# A Nanobody Against Barrier-to-Autointegration Factor-Like Protein

A methionine, one helical turn from a tryptophan, marked the site where a nanobody was modeled on barrier-to-autointegration factor-like protein from therian mammals. Its flexible, nonpolar side chain lay among other methionines, two arginines and a short loop.

Target sequence: MNLFFFPFLLMSLMFQRMSNFMSCKLRTFLGEPMGEKCVAFVDGVGRDLARSLITCGYDKAYVLLGQFLLMHKKEEEFQMWLRMSFGATRQEAHMIANCLREWCNSFI

Starting nanobody: QLQLVESGGGLVQAGGSMRLSCAASGSTAGISVGWHRQAPGKQRELVAAINPFPTNLDDSVKGRFTISRDNTKNTVYLQMNSLKVEDTAVYYCARVLQIFLFYLYWGQGTQVTVSS

The predicted pose of the binder on its target:
């Protein structure tokens, strides 16, 4: 019974795949040159936040990185800037700062 | 000369309501404005922000607080409902002066005290 087409076994396998895919965006971003990537490729940047960022001229990942560097990689200040200026949630801001910090650690 | 003046603070019973006002000498249209609070012995923290796109409410106040703007009066409001003792703090209004350098201009603060 539990070894065949039982839904909870299928959901367990899908959950494992989702866990691996949840790291995929960060791994992809860190695994290749930033190039001309849209800001939406930064881990933590969702659809609504990307729209707000793009409207204000933060349309490329490297522009957002430039802001992070301008703020001397001070993550709490950078996170406050995202939350106050663009409506980022606390979680989004933390994920973005983590993504850019890890990128800097790997490439600069 | 830029001025930010907070008002509306005071003493209120738990479960009560209060509205804070942040009056600016110049237009706040299209400008990010935030309400921050600092409880005794704690760091100043963002409670709510209003900007050209989405409003931002901290999870601890969602469903209880509302932020709004009246551009004809150059005033940003924080409506606080269902107040709790842990909401006791000095509440500061701040506006972004320079988005790229993230320079904030702060008001003087207004005390909110919630008694049980």
């Amino acid at each position: 019974m539990n070894l065949f087409f039982f839904p909870f076994l299928l959901m367990s396998l899908m959950f494992q795949r989702m866990s691996n895919f949840m790291s995929c965006k960060l791994r992809t971003f860190l695994g290749e040159p930033m190039g001309e990537k849209c800001v939406a490729f930064v881990d933590g940047v969702g659809r609504d936040l990307a729209r707000s960022l793009i409207t204000c001229g933060y349309d490329k990942a490297y522009v957002l990185l430039g802001q992070f560097l301008l703020m001397h990689k001070k993550e709490e200040e950078f996170q406050m800037w995202l939350r106050m200026s663009f409506g980022a949630t606390r979680q989004e801001a933390h994920m973005i700062a983590n993504c850019l910090r890890e990128w800097c650690n790997s490439f600069i | 000369q830029l001025q930010l003046v907070e008002s509306g603070g005071g003493l209120v019973q738990a479960g009560g309501s209060m509205r804070l006002s942040c009056a600016a000498s110049g237009s706040t249209a299209g400008i990010s404005v935030g309400w921050h609070r600092q409880a005794p012995g704690k760091q100043r923290e963002l409670v709510a922000a209003i900007n050209p796109f989405p409003t931002n409410l901290d999870d601890s106040v969602k469903g209880r607080f509302t932020i709004s703007r009246d551009n004809t009066k150059n005033t940003v409001y924080l409506q606080m409902n269902s107040l709790k003792v842990e909401d006791t703090a000095v509440y500061y209004c701040a506006r972004v002066l320079q988005i790229f350098l993230f320079y904030l201009y702060w008001g003087q603060g207004t005390q909110v005290t919630v008694s049980s």

All structures and effects on binding were computed, and none was tested by experiment. Residues are numbered sequentially along each chain, without an antibody numbering scheme.

That methionine, target M84, initially touched binder L46 in the framework, A49 in CDR2, and F102 and L104 in CDR3. Each variant was made from the best design so far, called the reference, and compared with it.

## 1. F102V

Binder F102 lay against target M71, M80, W81 and M84. Relative to the reference, F102V made the predicted interaction far weaker. The variant could not be placed reliably on the target. Valine was probably too short to span the surface that the ring had covered.

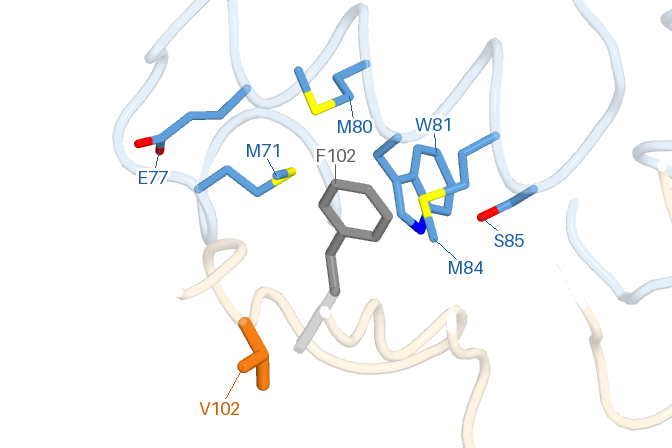
F102V beside target M71, M80, W81 and M84, with the old side chain gray, the new one orange and target residues blue. Each close-up shows one of several predicted models, with close polar atoms joined by dashes; the discussion ignores those that don't recur across predictions.

## 2. P54W, N56D and V96L

Binder N56 hydrogen-bonded to the backbone of target R83 and A88 and touched G87. Binder P54 grazed target S52 and G87, and binder V96 grazed target M84 and S85. With all three mutated, modeled engagement waned sharply, and no dependable pose emerged. Aspartate lacks asparagine's hydrogen-bond donor, but either enlarged side chain could also have been responsible.

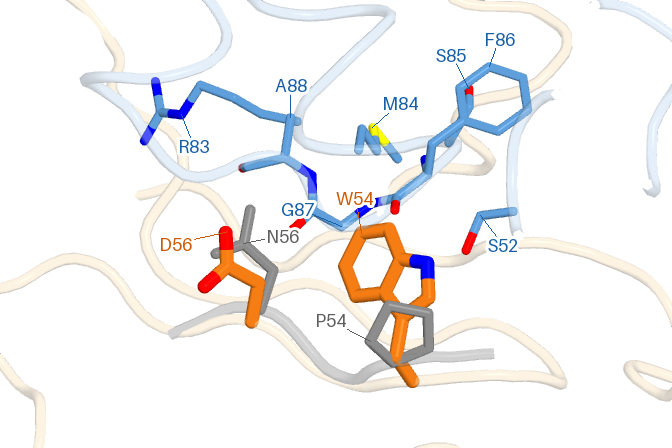
P54W and N56D overlaid on the earlier pose, near target S52 and R83 through A88.

## 3. I99Y, F100P and L101R

In CDR3, I99 contacted target S85 and F86, F100 met target Y58, and L101 met target L70. The backbones of the first two hydrogen-bonded to target W81 and Q67, respectively. The triple mutation was a winner for predicted binding and became the reference.

Neither Y99 nor P100 kept a steady contact, and R101 only brushed target H72. Binder F102 exchanged target M84 for E77. These contacts did not explain the gain, and no single mutation could be credited.

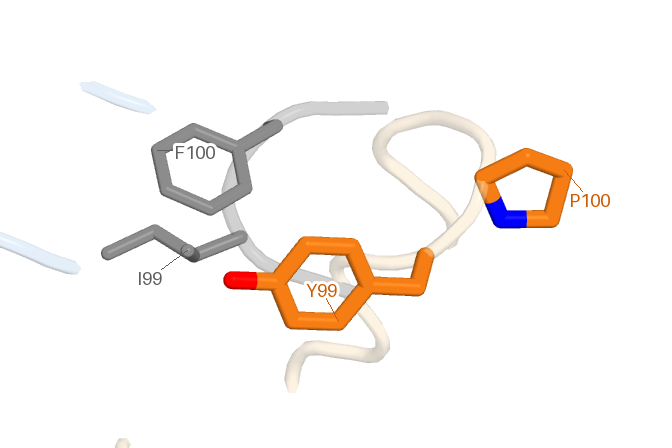
I99Y and F100P, with the old binder overlaid on the new pose and no target residue near enough to draw.

## 4. L104W

Binder L104 touched only target M84. Incorporating L104W boosted predicted affinity, and the mutation was carried forward. The indole covered target E77, M80, W81 and M84 and hydrogen-bonded to E77, while binder Q98 gained a bond to target Y58. A broad ring with one polar NH plausibly suited this nonpolar patch and its acidic edge.

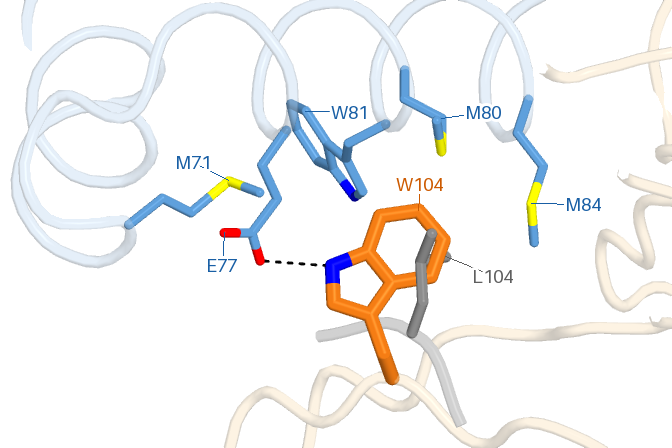
L104W near target E77, M80, W81 and M84, with the old binder overlaid on the new pose.

## 5. P100F

Binder P100 had no lasting contact with the target. Carrying P100F, the nanobody was predicted to bind far worse than the reference. The restored phenylalanine reached target L70, but binder W104 lost target E77 and binder Q98 lost its bond to target Y58. In this background, proline may have held CDR3 in a shape that supported those contacts.

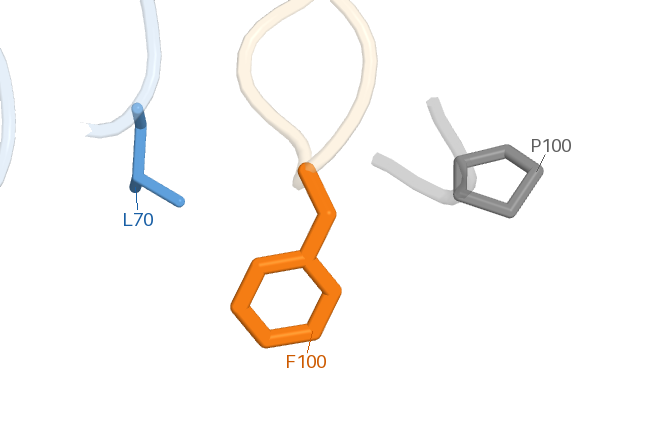
P100F beside target L70, with the old binder overlaid on the new pose.

## 6. D58A

In CDR2, binder D58 formed salt bridges with target R83 and R90. D58A made the computed interaction much weaker than that of the reference. Alanine found no stable partner, and the likeliest cost was the loss of a negative charge facing the two arginines.

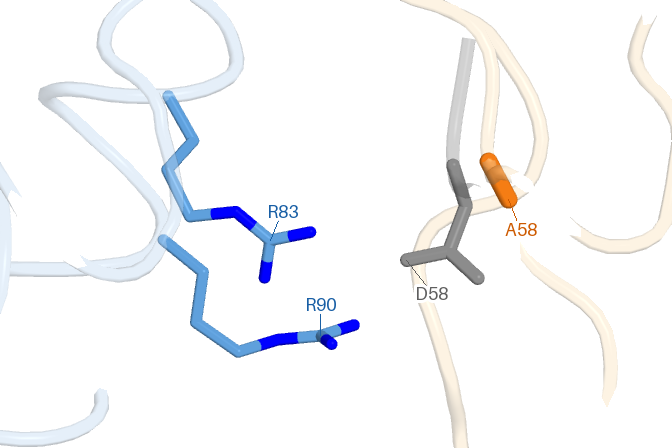
D58A beside target R83 and R90.

## 7. Q98S

Binder Q98, in CDR3, hydrogen-bonded to target Y58 and Q67. Predicted engagement by the Q98S variant fell steeply. Serine bonded to target W81 instead, binder F102 left target Q67 and L70, and binder W104 lost its bond to target E77. Glutamine's longer reach apparently helped position the loop.

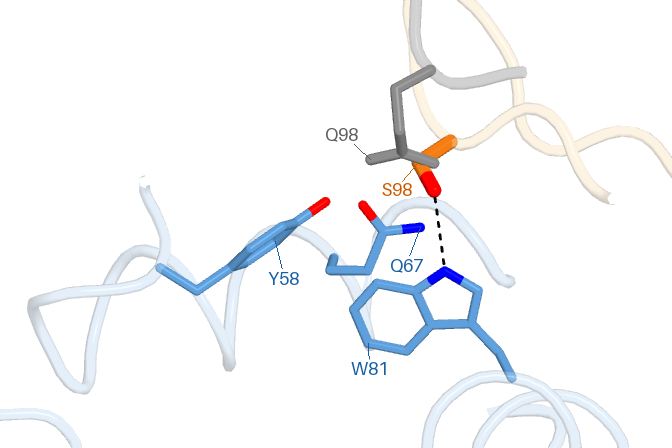
Q98S among target Y58, Q67 and W81.

## 8. V96K

Binder V96, near the start of CDR3, rested against target W81. V96K was a heavy loser for predicted binding. The modeling settled on no trustworthy pose, but a long, charged side chain was probably hard to accommodate where a compact hydrocarbon had sat.

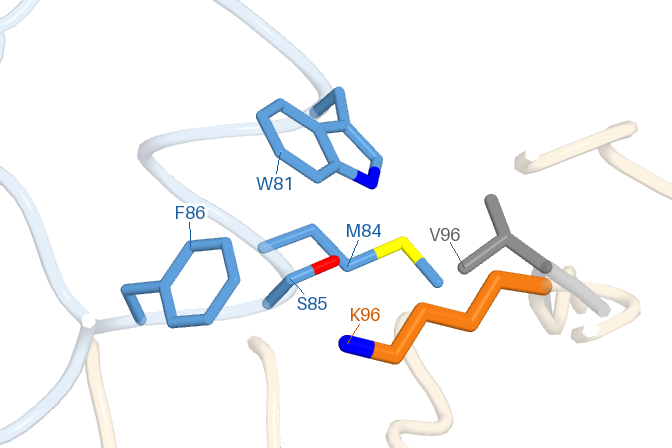
V96K overlaid on the earlier pose, near target W81, M84, S85 and F86.

## 9. V96Y

The same valine beside target W81 was next replaced by tyrosine. Incorporating V96Y greatly reduced computed affinity. Tyrosine touched target M71 and W81, but binder F102 lost target M71, binder F53 lost target F86, and binder S32 lost its bond to the target S85 backbone. The added bulk seemed to displace neighboring contacts.

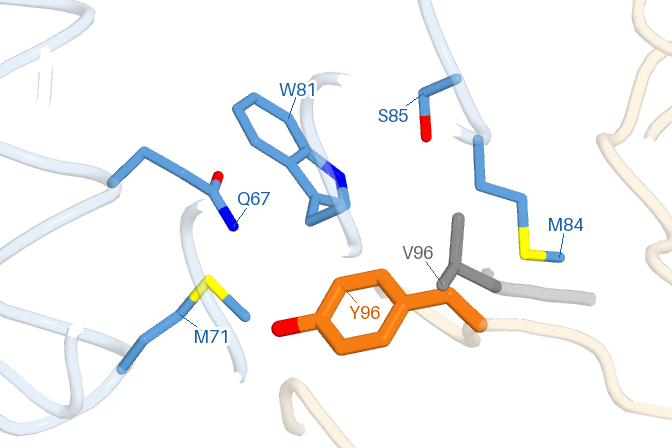
V96Y among target Q67, M71, W81, M84 and S85.

## 10. F53V

Binder F53, in CDR2, spread across target S52, T55, C56 and F86. With F53V, the nanobody was expected to bind worse than the reference. Valine retained only target F86, and binder N51 lost its bond to the target M84 backbone. The smaller side chain probably buried too little surface.

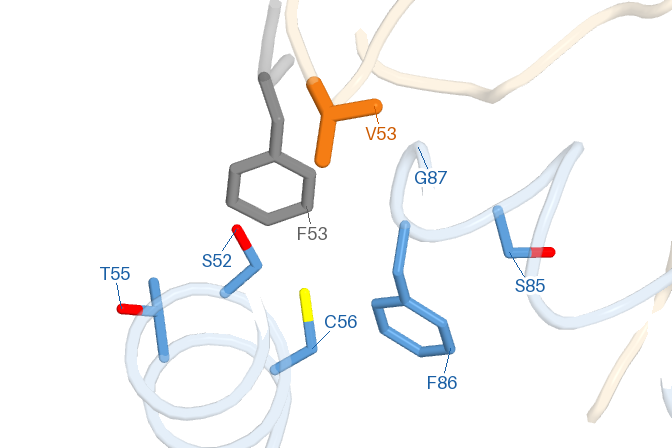
F53V near target S52, T55, C56 and F86.

## 11. F102H

In the reference, binder F102 now contacted target Q67, L70, M71 and W81. F102H made the modeled interaction far weaker. Histidine kept only target M71, suggesting that a smaller, more polar ring was a poor match for this largely hydrophobic surface.

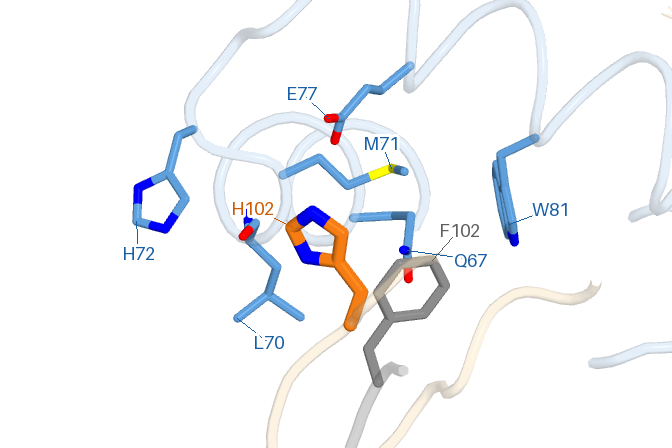
F102H among target Q67, L70, M71 and W81.

## 12. N51G

Binder N51, in CDR2, hydrogen-bonded to the backbone of target M84. Predicted engagement by the N51G variant intensified, making it the new reference. Glycine itself held no contact, but binder F53 moved from target S52, T55 and C56 toward S85 and G87, and binder S32 settled against target S85. Removing the side chain may have given CDR2 the room or flexibility to fit the end of the target helix.

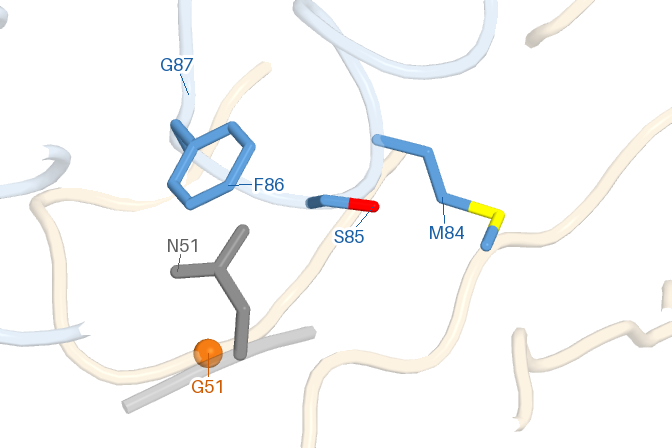
N51G beside target M84, S85, F86 and G87.

## 13. F53D

Binder F53 now lay over target S85, F86 and G87. F53D came out a loser for predicted binding. Aspartate made no persistent contact, and binder S32 lost its packing against target S85. As with valine, the missing ring was a likely cause, here perhaps compounded by a charge that preferred water.

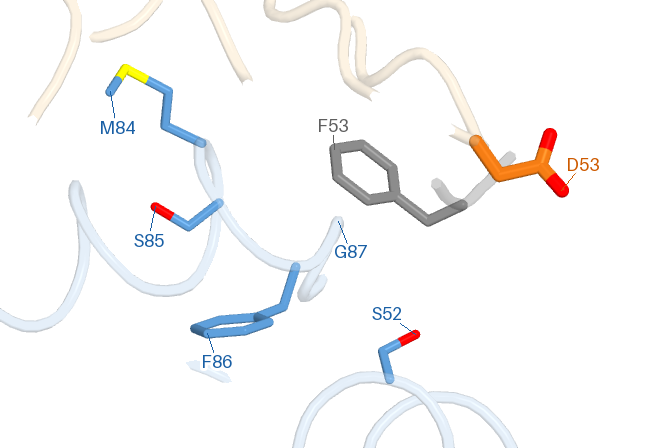
F53D near target S85, F86 and G87.

## 14. V33T, P100F and W104L

Binder V33, in CDR1, grazed target M84, and binder P100 had no steady partner. Binder W104 covered target E77, M80, W81 and M84, with a hydrogen bond to E77. Together the three mutations raised predicted affinity, and all were carried forward.

T33 still only grazed target M84, which was also the sole partner of L104. F100 regained target Y58 and its backbone bond to target Q67, as in the starting design. Because P100F alone had fared badly, its effect evidently depended on context. The smaller residue at 104 may have let CDR3 return to its earlier seat, although V33T and the inherited N51G could also have contributed.

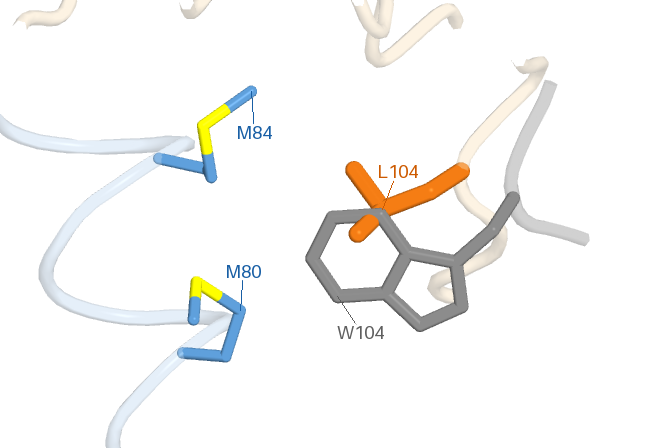
W104L beside target M80 and M84, with the old binder overlaid on the new pose.

## 15. F100T

Binder F100 leaned on target Y58 and bonded through its backbone to target Q67. Carrying F100T, the nanobody was predicted to bind about as well as the reference, which was retained. Threonine gave up target Y58 but preserved the backbone bond, and binder E45 gained a salt bridge to target R90. The ring was apparently dispensable, or its loss was offset.

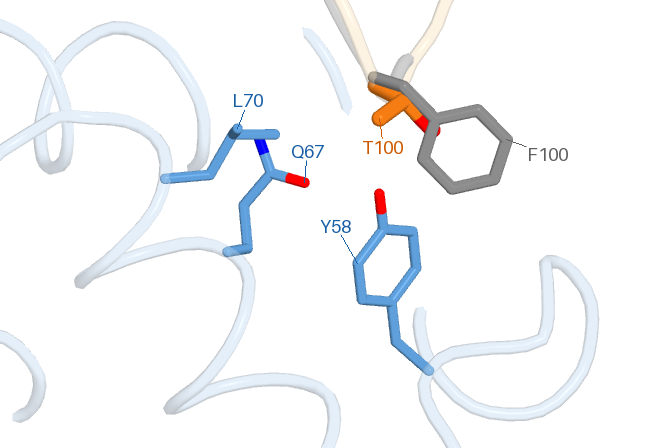
F100T near target Y58, Q67 and L70.

## 16. F53W

Binder F53 contacted target M84 through G87. F53W made the computed interaction neither appreciably stronger nor weaker, so phenylalanine stayed. Tryptophan covered the same residues and hydrogen-bonded to the target S85 backbone, while binder E45 again paired with target R90. Either ring seemed sufficient, and the extra polar contacts brought no evident net gain.

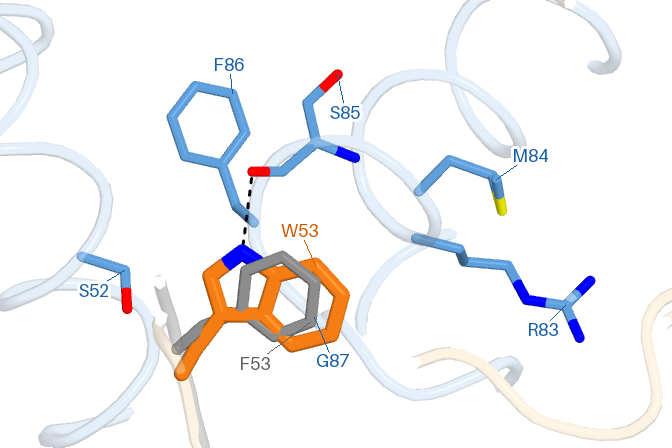
F53W beside target M84, S85, F86 and G87.

## 17. F102M

Binder F102 sat among target M71, E77, M80, W81 and M84. Modeled engagement by the F102M variant dropped markedly. Methionine reached only target M80 and W81, and a salt bridge from binder E45 to target R90 did not compensate. Taken with valine and histidine, this suggested that the position needed a broad, flat shape as well as hydrophobicity.

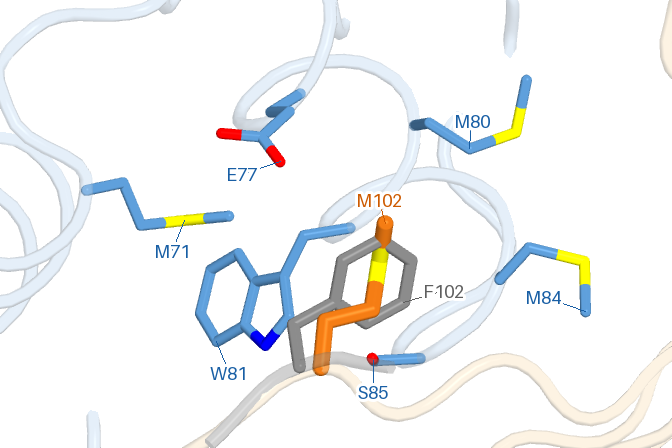
F102M among target M71, E77, M80, W81 and M84.

## What the target favored

The best design was variant 14, predicted to bind far better than the start and differing from it by V33T, N51G, I99Y and L101R.

Final nanobody: QLQLVESGGGLVQAGGSMRLSCAASGSTAGISTGWHRQAPGKQRELVAAIGPFPTNLDDSVKGRFTISRDNTKNTVYLQMNSLKVEDTAVYYCARVLQYFRFYLYWGQGTQVTVSS

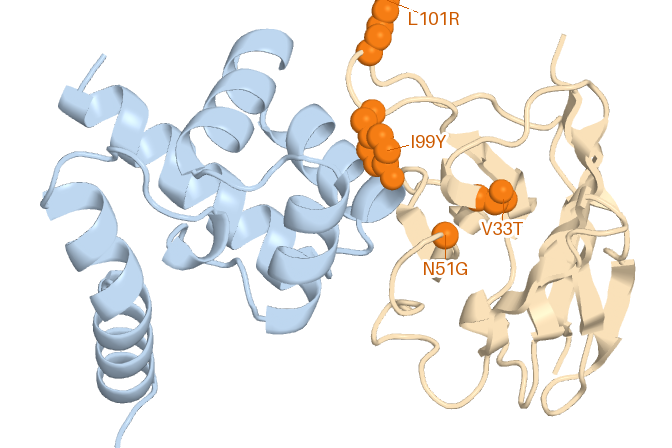
The final complex, with the target pale blue, the binder pale orange and side chains that differ from the start as orange spheres.

The predictions favored a hydrophobic core around target M80, W81 and M84. Binder F102 was central, with framework H36 and L46 alongside and a compact valine at 96. In the final pose, binder Y99 also lay against target C56, S85 and F86 and bonded through its backbone to W81.

In CDR2, the models preferred glycine to asparagine at 51, an aromatic ring at 53, and aspartate at 58 facing target R90. Binder N56 and, in CDR1, S32 supplied hydrogen bonds to the target backbone. Binder positions 100 and 104 were best judged together: proline suited the W104 background, where glutamine at 98 also mattered, whereas phenylalanine or threonine served in the final L104 background.

The predictions argued against a smaller, more polar or more flexible residue at binder position 102, lysine or a bulky ring at 96, a short side chain at 53 or 98, and removal of the charge at 58.